A nanobody against peroxiredoxin 2, change by change

The surface we are looking at is a helix with loops on either side, and much of it is hydrophobic. It belongs to peroxiredoxin 2 from a protostome, and our binder is a nanobody of 118 residues. Every structure and binding outcome here is a computer prediction, and none has been measured.

Here is the target: MPQLQKPAPAFAGTAVVNGVFKDIKLSDYKGKYLVLFFYPLDFTFVCPTEIIAFSESAAEFRKINCEVIGCSTDSQFTHLAWINTPRKQGGLGSMDIPLLADKSMKVARDYGVLDEETGIPFRGLFIIDDKQNLRQITVNDLPVGRSVEETLRLVQAFQYTDKYGEVCPANWKPGQKTMVADPTKSKEYFETTS

And here is the starting nanobody: EVQLVESGGGLVQPGGSLRLSCTASGMKGKIIMMGWYRQAPGNQRELAATIFSKGDINYADSVKGRFTISRDKNTVYLQMNSLKPEDTAVYYCHLLSRPKGGKVSMYWGQGTQVTVSS

In silico complex, binder last:
């Protein structure tokens, strides 16, 4: 499992971007926040709802200088075929986010979400900041998808603390008050030791 | 072992026609999609036409109205009409299948050359 506050594991591979193959890599996203999420399998009935939800929110992420990438251990050809399949027949339809192909399983393994026995990833979601450090990890077991709204909230909270140095309390949403670090405790300590 | 055997390529004049065929054998699992990708020298392999097991068809914009894909069991056909010099490429049969409870398996033929020139 990669470590928070450290550089995110690098990745490079072929993605399907706007219906065409394009090579992408982590360093392409310097200066932007990045949400990288893993899903188990192409051509299943359960996975599309989550992927579609993130795709439909891609513009909302871009408004806060954040990109979103979906990833599975299926090939780019499988990704393209799934995108070209109508939703009524179990397909994704068109996508507004890249789908990264991790056919070698290296990316899922480096991010600590690969089930080695099956060769599929658990539902890991990783928030990577504009300096490419890992700030947040969610990992769900296979039957439960992740929340787009919570992901947006977390990105905004980290961006706020990056800018102002304040702490976002529990259930914080954009526009709510934050806390300033308390320097008084360090002064109390020096008073008691002198 | 899964094998894809292509036929029907060759040399043809502009405006001519060719019919490609590809037969899949040795499969384990259900066919999701069969079709054709093509690759011209110096280019990436690109989709030409695909047909899904449930009947949906996709064509590259560059071939719409000129190419017709069809499938009979484990054989896929590509009727190529009104051929242009820019259709010159190696055409690869492509198969996606799903074995029980697993990732989609992907297969390629060896390729058949199509050359359109006067």
């Amino acid at each position: 499992m990669p470590q928070l506050q450290k550089p995110a594991p690098a990745f490079a591979g072929t993605a399907v971007v706007n219906g065409v193959f394009k090579d992408i890599k982590l360093s392409d996203y310097k200066g932007k926040y990045l949400v990288l999420f893993f899903y188990p399998l192409d051509f299943t009935f359960v996975c599309p709802t989550e992927i579609i939800a993130f795709s439909e929110s891609a513009a909302e992420f871009r408004k806060i200088n954040c990109e979103v990438i979906g990833c599975s251990t299926d090939s780019q050809f499988t990704h393209l075929a799934w995108i070209n399949t109508p939703r009524k027949q179990g397909g994704l339809g068109s996508m507004d986010i890249p789908l990264l192909a991790d056919k070698s399983m290296k990316v899922a393994r480096d991010y600590g979400v690969l089930d080695e026995e099956t060769g599929i990833p658990f539902r890991g979601l990783f928030i990577i900041d504009d300096k490419q450090n890992l700030r947040q990890i969610t990992v769900n077991d296979l039957p439960v998808g992740r929340s787009v709204e919570e992901t947006l909230r977390l990105v905004q909270a980290f961006q706020y603390t990056d800018k102002y140095g304040e702490v976002c309390p529990a259930n914080w949403k954009p526009g709510q008050k934050t806390m300033v670090a308390d320097p008084t405790k360090s002064k109390e300590y020096f008073e008691t030791t002198s | 072992e899964v094998q894809l055997v292509e036929s029907g390529g060759g040399l043809v004049q502009p405006g001519g026609s060719l019919r490609l065929s590809c037969t899949a054998s040795g499969m384990k699992g259900k066919i999701i999609m069969m079709g054709w990708y093509r690759q011209a020298p110096g280019n990436q392999r690109e989709l030409a036409a695909t047909i899904f097991s449930k009947g949906d068809i996709n064509y590259a914009d560059s071939v719409k109205g000129r190419f017709t894909i069809s499938r009979d069991k484990n054989t896929v056909y590509l009727q190529m009409n009104s051929l242009k010099p820019e259709d010159t490429a190696v055409y690869y049969c492509h198969l996606l299948s799903r074995p029980k409870g697993g990732k989609v398996s992907m297969y390629w033929g060896q390729g058949t050359q199509v050359t359109v020139s006067s």

I number each chain sequentially, without an antibody numbering scheme. The target's helix presents Phe77, Thr78, Leu80, Ala81 and Asn84, and the binder's framework residues Tyr37, Leu47 and Trp108 lie against it, with Tyr37 also reaching the target's Phe21. The binder's CDR1, CDR2 and CDR3 loops converge on the target's Phe43, while CDR2 also extends to Pro86 and Gln89. Each trial changes the best design so far, which I call the template.

Trial 1. We begin with Asp56→Trp/Val104→His. In CDR2, Asp56 rests on the target's Pro86 and hydrogen bonds to Gln89; in CDR3, Val104 lies against the target's Phe43 and Thr78. In simulations of the complex, this variant is predicted to bind far less favorably than the template. It has no reliable pose, so there are no new contacts to read. Tryptophan may be too bulky, or histidine too polar beside Phe43, but we cannot separate the two.

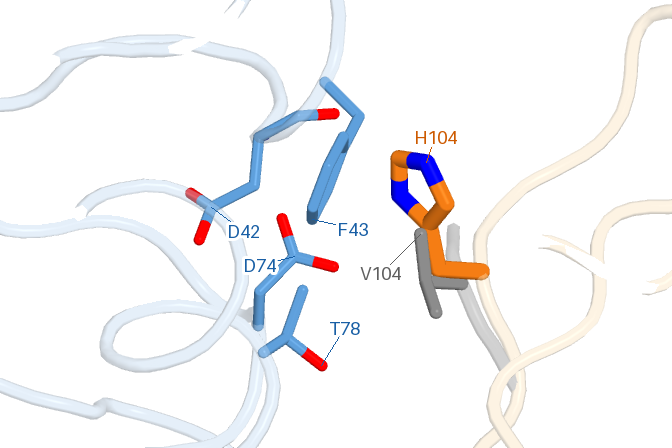
Val104→His, with the variant laid onto the earlier pose, showing the old side chain in gray, the new one in orange, and target Asp42, Phe43, Asp74 and Thr78 in blue. The close-ups each come from a single predicted structure, whose polar contacts are dashed; a bond that most other predictions lack is treated as absent in the text.

Trial 2. Next is His94→Trp, at the base of CDR3, where histidine only grazes the target's Phe77. For this change, predicted binding to the target is lower. The new side chain cannot be placed with confidence. Stacking a larger ring on Phe77 sounds attractive, but there may be no room for it.

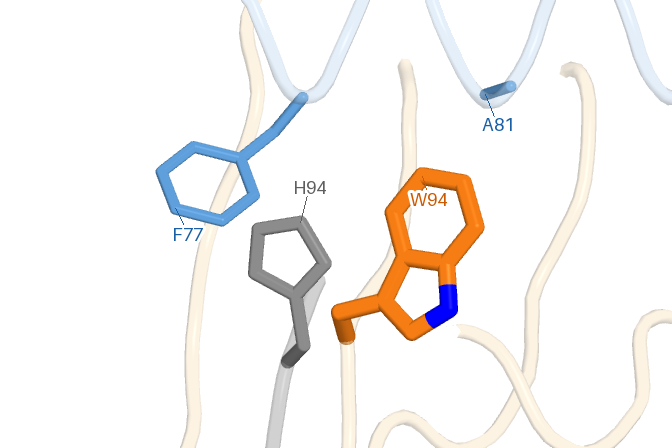
His94→Trp beside target Phe77 and Ala81.

Trial 3. Now take Met106→Glu in CDR3, where methionine leans on the target's Ser75 and Phe77. I'd call this a big winner for predicted binding, and it becomes the template. Glutamate keeps touching Phe77, hydrogen bonds to Ser75 and forms a salt bridge with the target's Lys103. Elsewhere, binder Phe52 reaches Thr85, and the binder's own Lys103 bonds to the backbone of Thr73. The likely lesson is that this edge of the hydrophobic patch offers polar partners that methionine cannot satisfy.

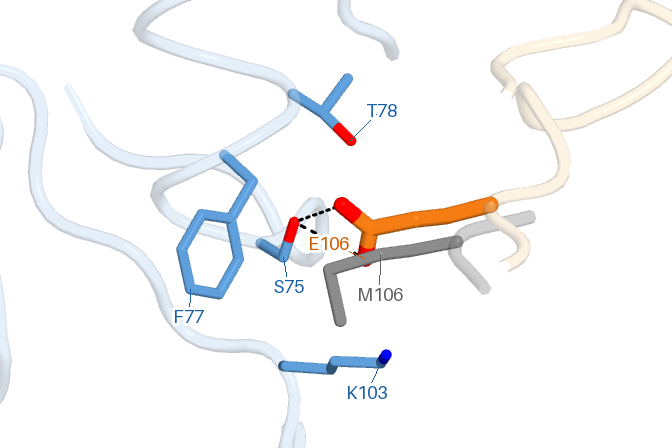
Met106→Glu with target Ser75, Phe77, Thr78 and Lys103.

Trial 4. We try Asp56→Thr in CDR2, where aspartate now sits against the target's Pro86 and Gln89. Looking at this change, the computed binding verdict is neutral, so the template stands. Threonine keeps the Pro86 contact and hydrogen bonds to Gln89, and binder Asn58 picks up a bond to the backbone of Asn84. Apparently a small polar side chain serves here with or without a charge.

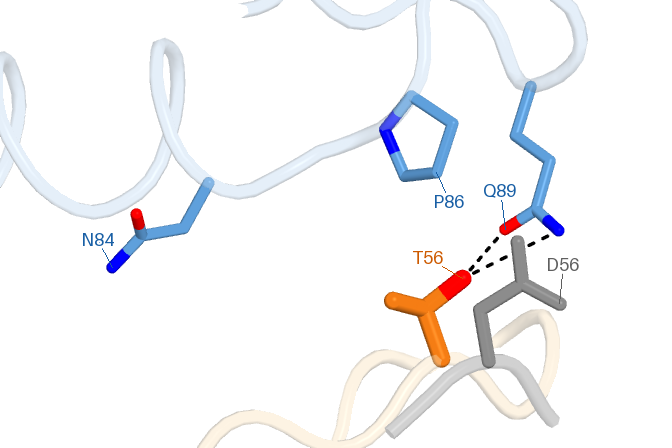
Asp56→Thr with target Asn84, Pro86 and Gln89.

Trial 5. Here is Arg98→Tyr in CDR3. Arginine lies along the target's Phe43 and hydrogen bonds to its backbone. The predicted binding call is essentially no change, and we keep arginine. Tyrosine gives up both interactions and settles against the target's Phe45 instead, which looks like an even trade.

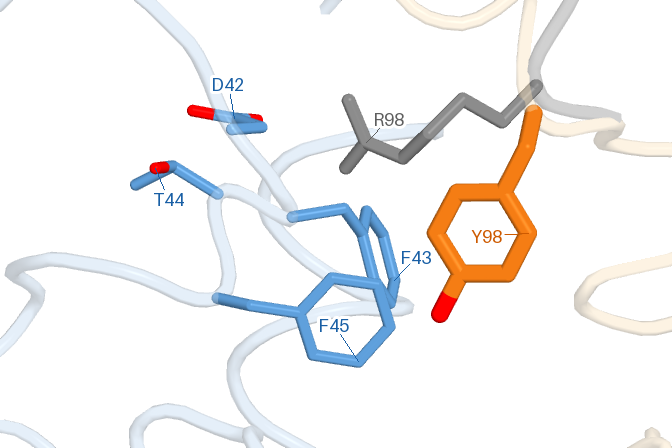
Arg98→Tyr with target Asp42, Phe43, Thr44 and Phe45.

Trial 6. We turn to Lys103→Arg in the binder's CDR3. Lysine touches the target's Leu41 and Ile120 and hydrogen bonds to both the side chain and backbone of Thr73. In simulations, the variant is expected to bind about as favorably as the template, which stays in place. Arginine keeps Leu41 and the Thr73 bonds, and adds a salt bridge to Asp74 and a bond to the backbone of Gly119. However, the Ile120 contact goes, and binder Glu106 slips off Phe77. These gains and losses may simply cancel.

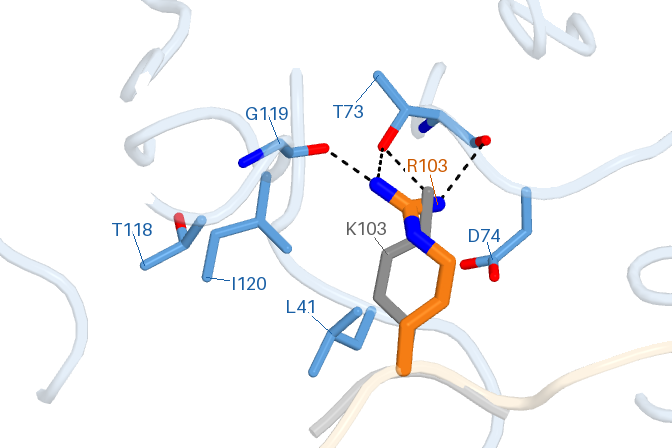
Lys103→Arg with target Leu41, Thr73, Asp74, Thr118, Gly119 and Ile120.

Trial 7. Consider Phe52→Tyr/Leu96→Phe. Phe52 in CDR2 rests on the target's Thr85 and Gln89, and Leu96 in CDR3 nestles against Phe43 and Thr78. For this pair, predicted binding is much lower. Tyr52 keeps the same partners, while Phe96 leaves Phe43 and meets Phe77, Thr78 and Ala81. Binder Arg98 gains a bond to the backbone of Asp42, and Glu106 loses touch with Phe77. I suspect the shift at position 96, though this trial cannot assign the blame.

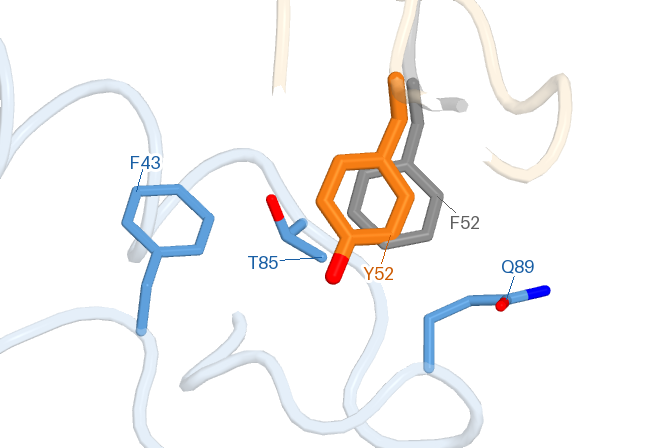
Phe52→Tyr with target Phe43, Thr85 and Gln89.

Trial 8. Both changes in Lys54→Gly/Asp56→Thr are in CDR2. Lys54 only brushes the target's Gln89, while Asp56 contacts Pro86 and Gln89. I'd call the pair neutral for predicted binding, and neither is carried forward. Thr56 again hydrogen bonds to Gln89, Gly54 remains marginal, and binder Phe52 gains a contact with Phe43. On this template, the lysine side chain seems to contribute little.

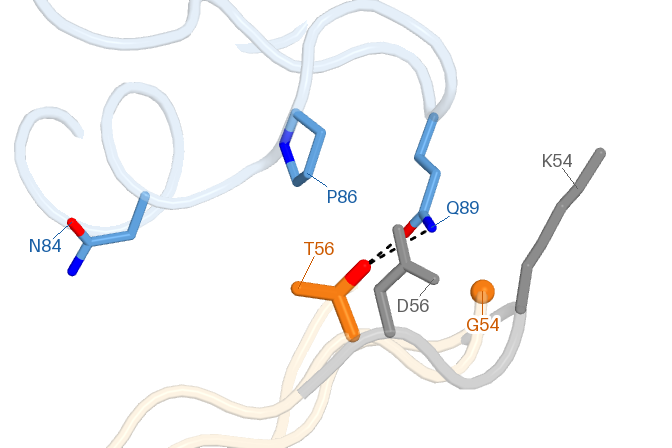
Asp56→Thr and Lys54→Gly with target Asn84, Pro86 and Gln89.

Trial 9. In CDR1 we try Met33→Ala, shortening a side chain that lies on the target's Ala81. The computed verdict on binding is neutral, and methionine stays. Alanine makes no lasting contact with the target; binder Asn58 gains a hydrogen bond to Asn84, and Phe52 lets go of Thr85. So the methionine's contact appears dispensable, or at least easily compensated.

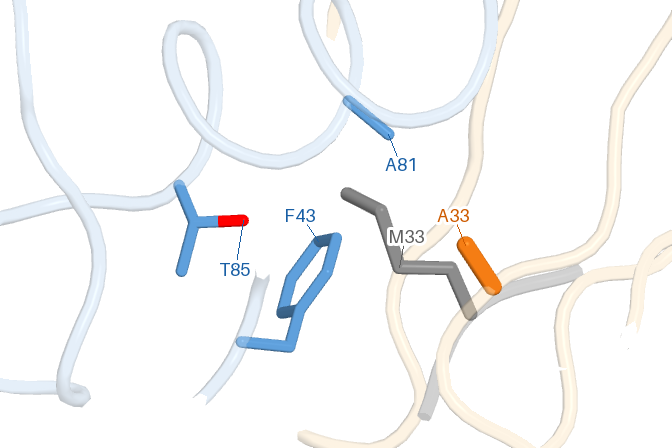
Met33→Ala with target Phe43, Ala81 and Thr85.

Trial 10. We return to CDR3 with Lys103→Leu, replacing the lysine that touches the target's Leu41 and Ile120 and bonds to Thr73. The predicted binding call is a loss. Leucine holds on to Leu41 alone, and neighboring binder Val104 comes away from Thr78. Since arginine is tolerated and leucine costs us, I infer that this position needs a long side chain with a positively charged, hydrogen-bonding tip.

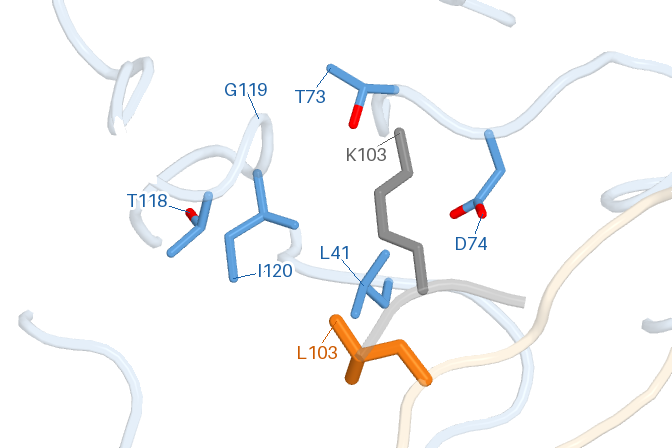
Lys103→Leu with target Leu41, Thr73, Asp74, Thr118, Gly119 and Ile120.

Trial 11. Now comes Met33→Lys/Phe52→Met. Met33 in CDR1 covers the target's Ala81, and Phe52 in CDR2 meets Thr85 and Gln89. In simulations, this variant is predicted to bind far less favorably than the template. No dependable arrangement of the complex emerges. Because alanine is tolerated at position 33, burying a charge near Ala81 is a more plausible problem than losing methionine, but the change at 52 could be responsible too.

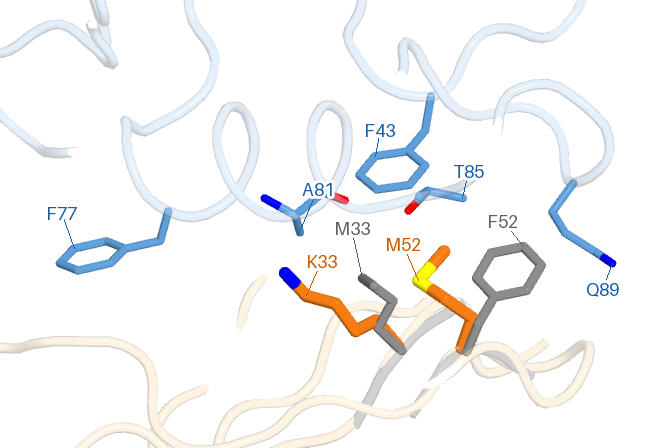
Phe52→Met and Met33→Lys, with the variant laid onto the earlier pose, near target Phe43, Phe77, Ala81, Thr85 and Gln89.

Trial 12. We take Leu96→Phe on its own, replacing the CDR3 leucine that sits against the target's Phe43 and Thr78. Here, predicted binding is much lower. As in trial 7, the ring abandons Phe43 for Phe77, Thr78 and Ala81, and binder Glu106 loses its Phe77 contact. This change alone is therefore enough to produce a large drop. The rigid ring probably fits poorly between the target's helix and Phe43, even though it finds new neighbors.

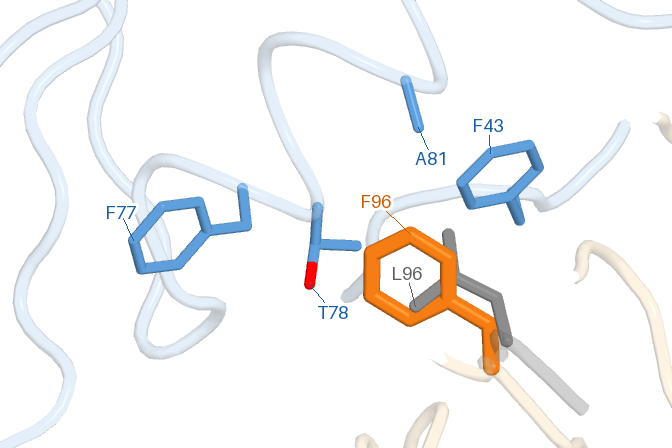
Leu96→Phe with target Phe43, Phe77, Thr78 and Ala81.

Trial 13. Back in CDR2, we try Phe52→Thr/Asp56→Thr. Phe52 leans on the target's Thr85 and Gln89, and Asp56 on Pro86 and Gln89. I'd call this a winner for predicted binding, and both changes enter the template. Each threonine hydrogen bonds to Gln89, Thr56 keeps Pro86, and binder Asn58 bonds to the backbone of Asn84. Asp56→Thr alone is neutral, so Thr52 seems to make the difference, though it may need its partner. A small hydroxyl side chain plausibly suits the glutamine's amide better than a phenyl ring does.

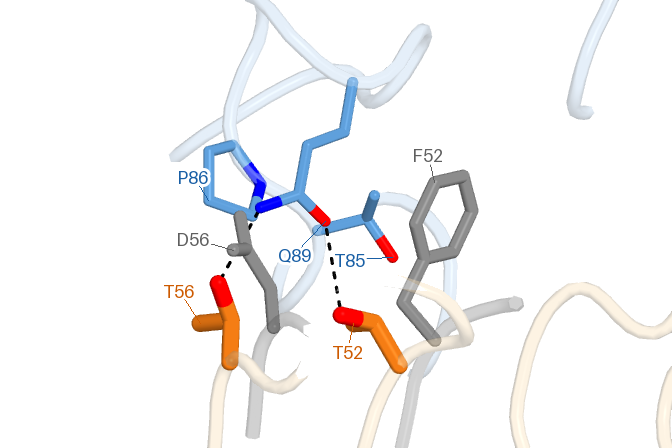
Phe52→Thr and Asp56→Thr with target Thr85, Pro86 and Gln89.

Trial 14. Next is Lys54→Gly/Ile57→Lys, again in CDR2. On this template Lys54 rests against the target's Gln89, while Ile57 has no persistent target contact. Looking at this pair, the computed binding verdict is unfavorable. Gly54 hardly reaches Gln89, and Lys57 finds no partner. Binder Asn58 loses its bond to the backbone of Asn84, and binder Lys103 sits less snugly on Thr73. Either change might unsettle the loop.

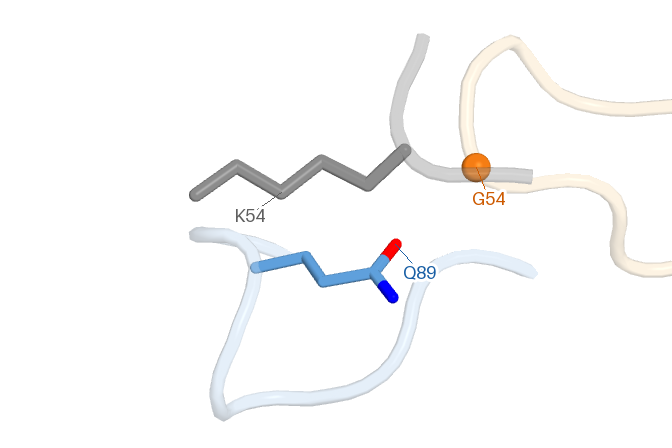
Lys54→Gly beside target Gln89.

Trial 15. Now we have Ile31→Leu/Lys54→Gly. Ile31 in CDR1 makes no steady contact with the target, and Lys54 lies on Gln89. The predicted binding call is a loss. Leu31 also stays clear of the target, and Gly54 only skims Gln89. Binder Asn58 comes off Asn84, and framework Arg45 comes off Phe77. The glycine shared with trial 14 suggests that Lys54 matters once it leans on Gln89, as it hardly does in trial 8, but neither trial isolates it.

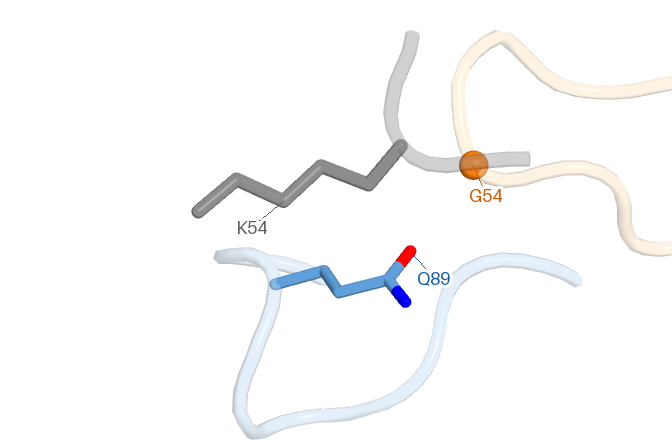
Lys54→Gly and the target's Gln89.

Trial 16. We try Ser97→Leu/Lys103→Arg in CDR3. Ser97 has no lasting target contact, while Lys103 touches the target's Leu41 and Thr73 and hydrogen bonds to the latter. In simulations, the variant is predicted to bind more favorably than the template, and it takes over. Arg103 keeps Leu41 and a bond to Thr73, and adds a salt bridge to Asp74 and a bond to the backbone of Gly119. Binder Thr52 also gains Thr85. Leu97 stays off the target, so any effect it has is presumably through the loop's shape. Arginine alone is neutral on the earlier template, so I cannot credit either change separately.

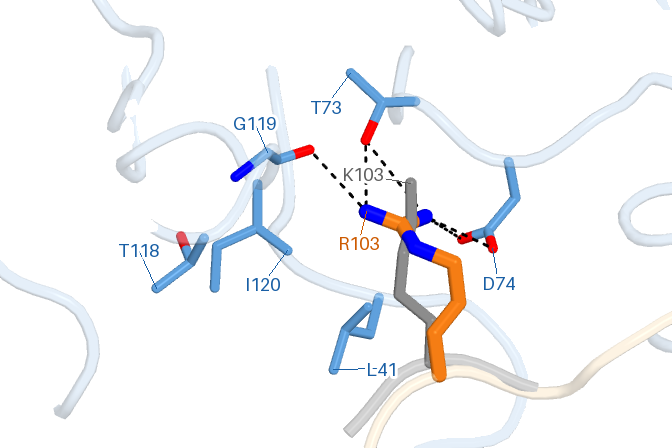
Lys103→Arg among target Leu41, Thr73, Asp74, Thr118, Gly119 and Ile120.

That variant is our best design overall, carrying Phe52→Thr/Asp56→Thr/Ser97→Leu/Lys103→Arg/Met106→Glu. It is predicted to bind far better than the starting nanobody, with a confidently modelled interface.

Here is its sequence: EVQLVESGGGLVQPGGSLRLSCTASGMKGKIIMMGWYRQAPGNQRELAATITSKGTINYADSVKGRFTISRDKNTVYLQMNSLKPEDTAVYYCHLLLRPKGGRVSEYWGQGTQVTVSS

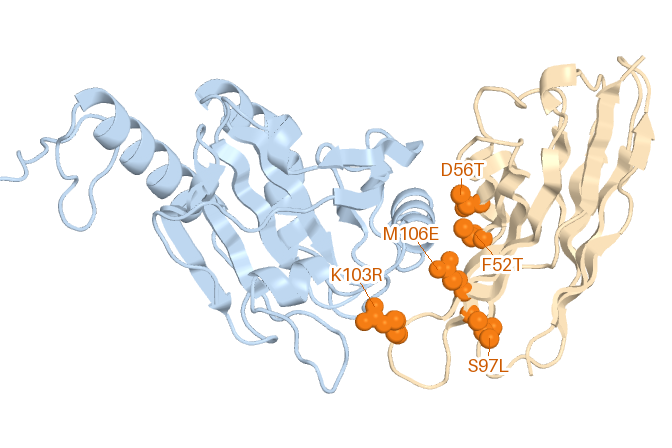
The whole final complex, with the target pale blue, the binder pale orange and the side chains that differ from the start as orange spheres.

So what does this target want? The predictions favor a hydrophobic center with well-matched polar edges. In the center, binder Ile32, Leu96, Arg98 and Val104 surround the target's Phe43, while Tyr37, Arg45 and Trp108 cover Phe77 and Leu47 covers Leu80. Most of these go untested individually, but position 96 prefers leucine to phenylalanine, position 98 accepts arginine or tyrosine, and position 33 accepts methionine or alanine.

At one edge, the predictions favor glutamate at binder position 106. It gives the largest gain and keeps its bond to the target's Ser75 in the final model, although the salt bridge no longer appears. Binder position 103 wants arginine or lysine reaching toward Thr73 and Asp74. At the other edge, the favored arrangement is threonine at 52 and 56, both bonding to the target's Gln89, probably with Lys54 alongside.

The predictions argue against tryptophan at 94, phenylalanine at 96 and leucine at 103. They also disfavor the pairs Trp56/His104 and Lys33/Met52, and caution against glycine at 54 once both threonines are in place.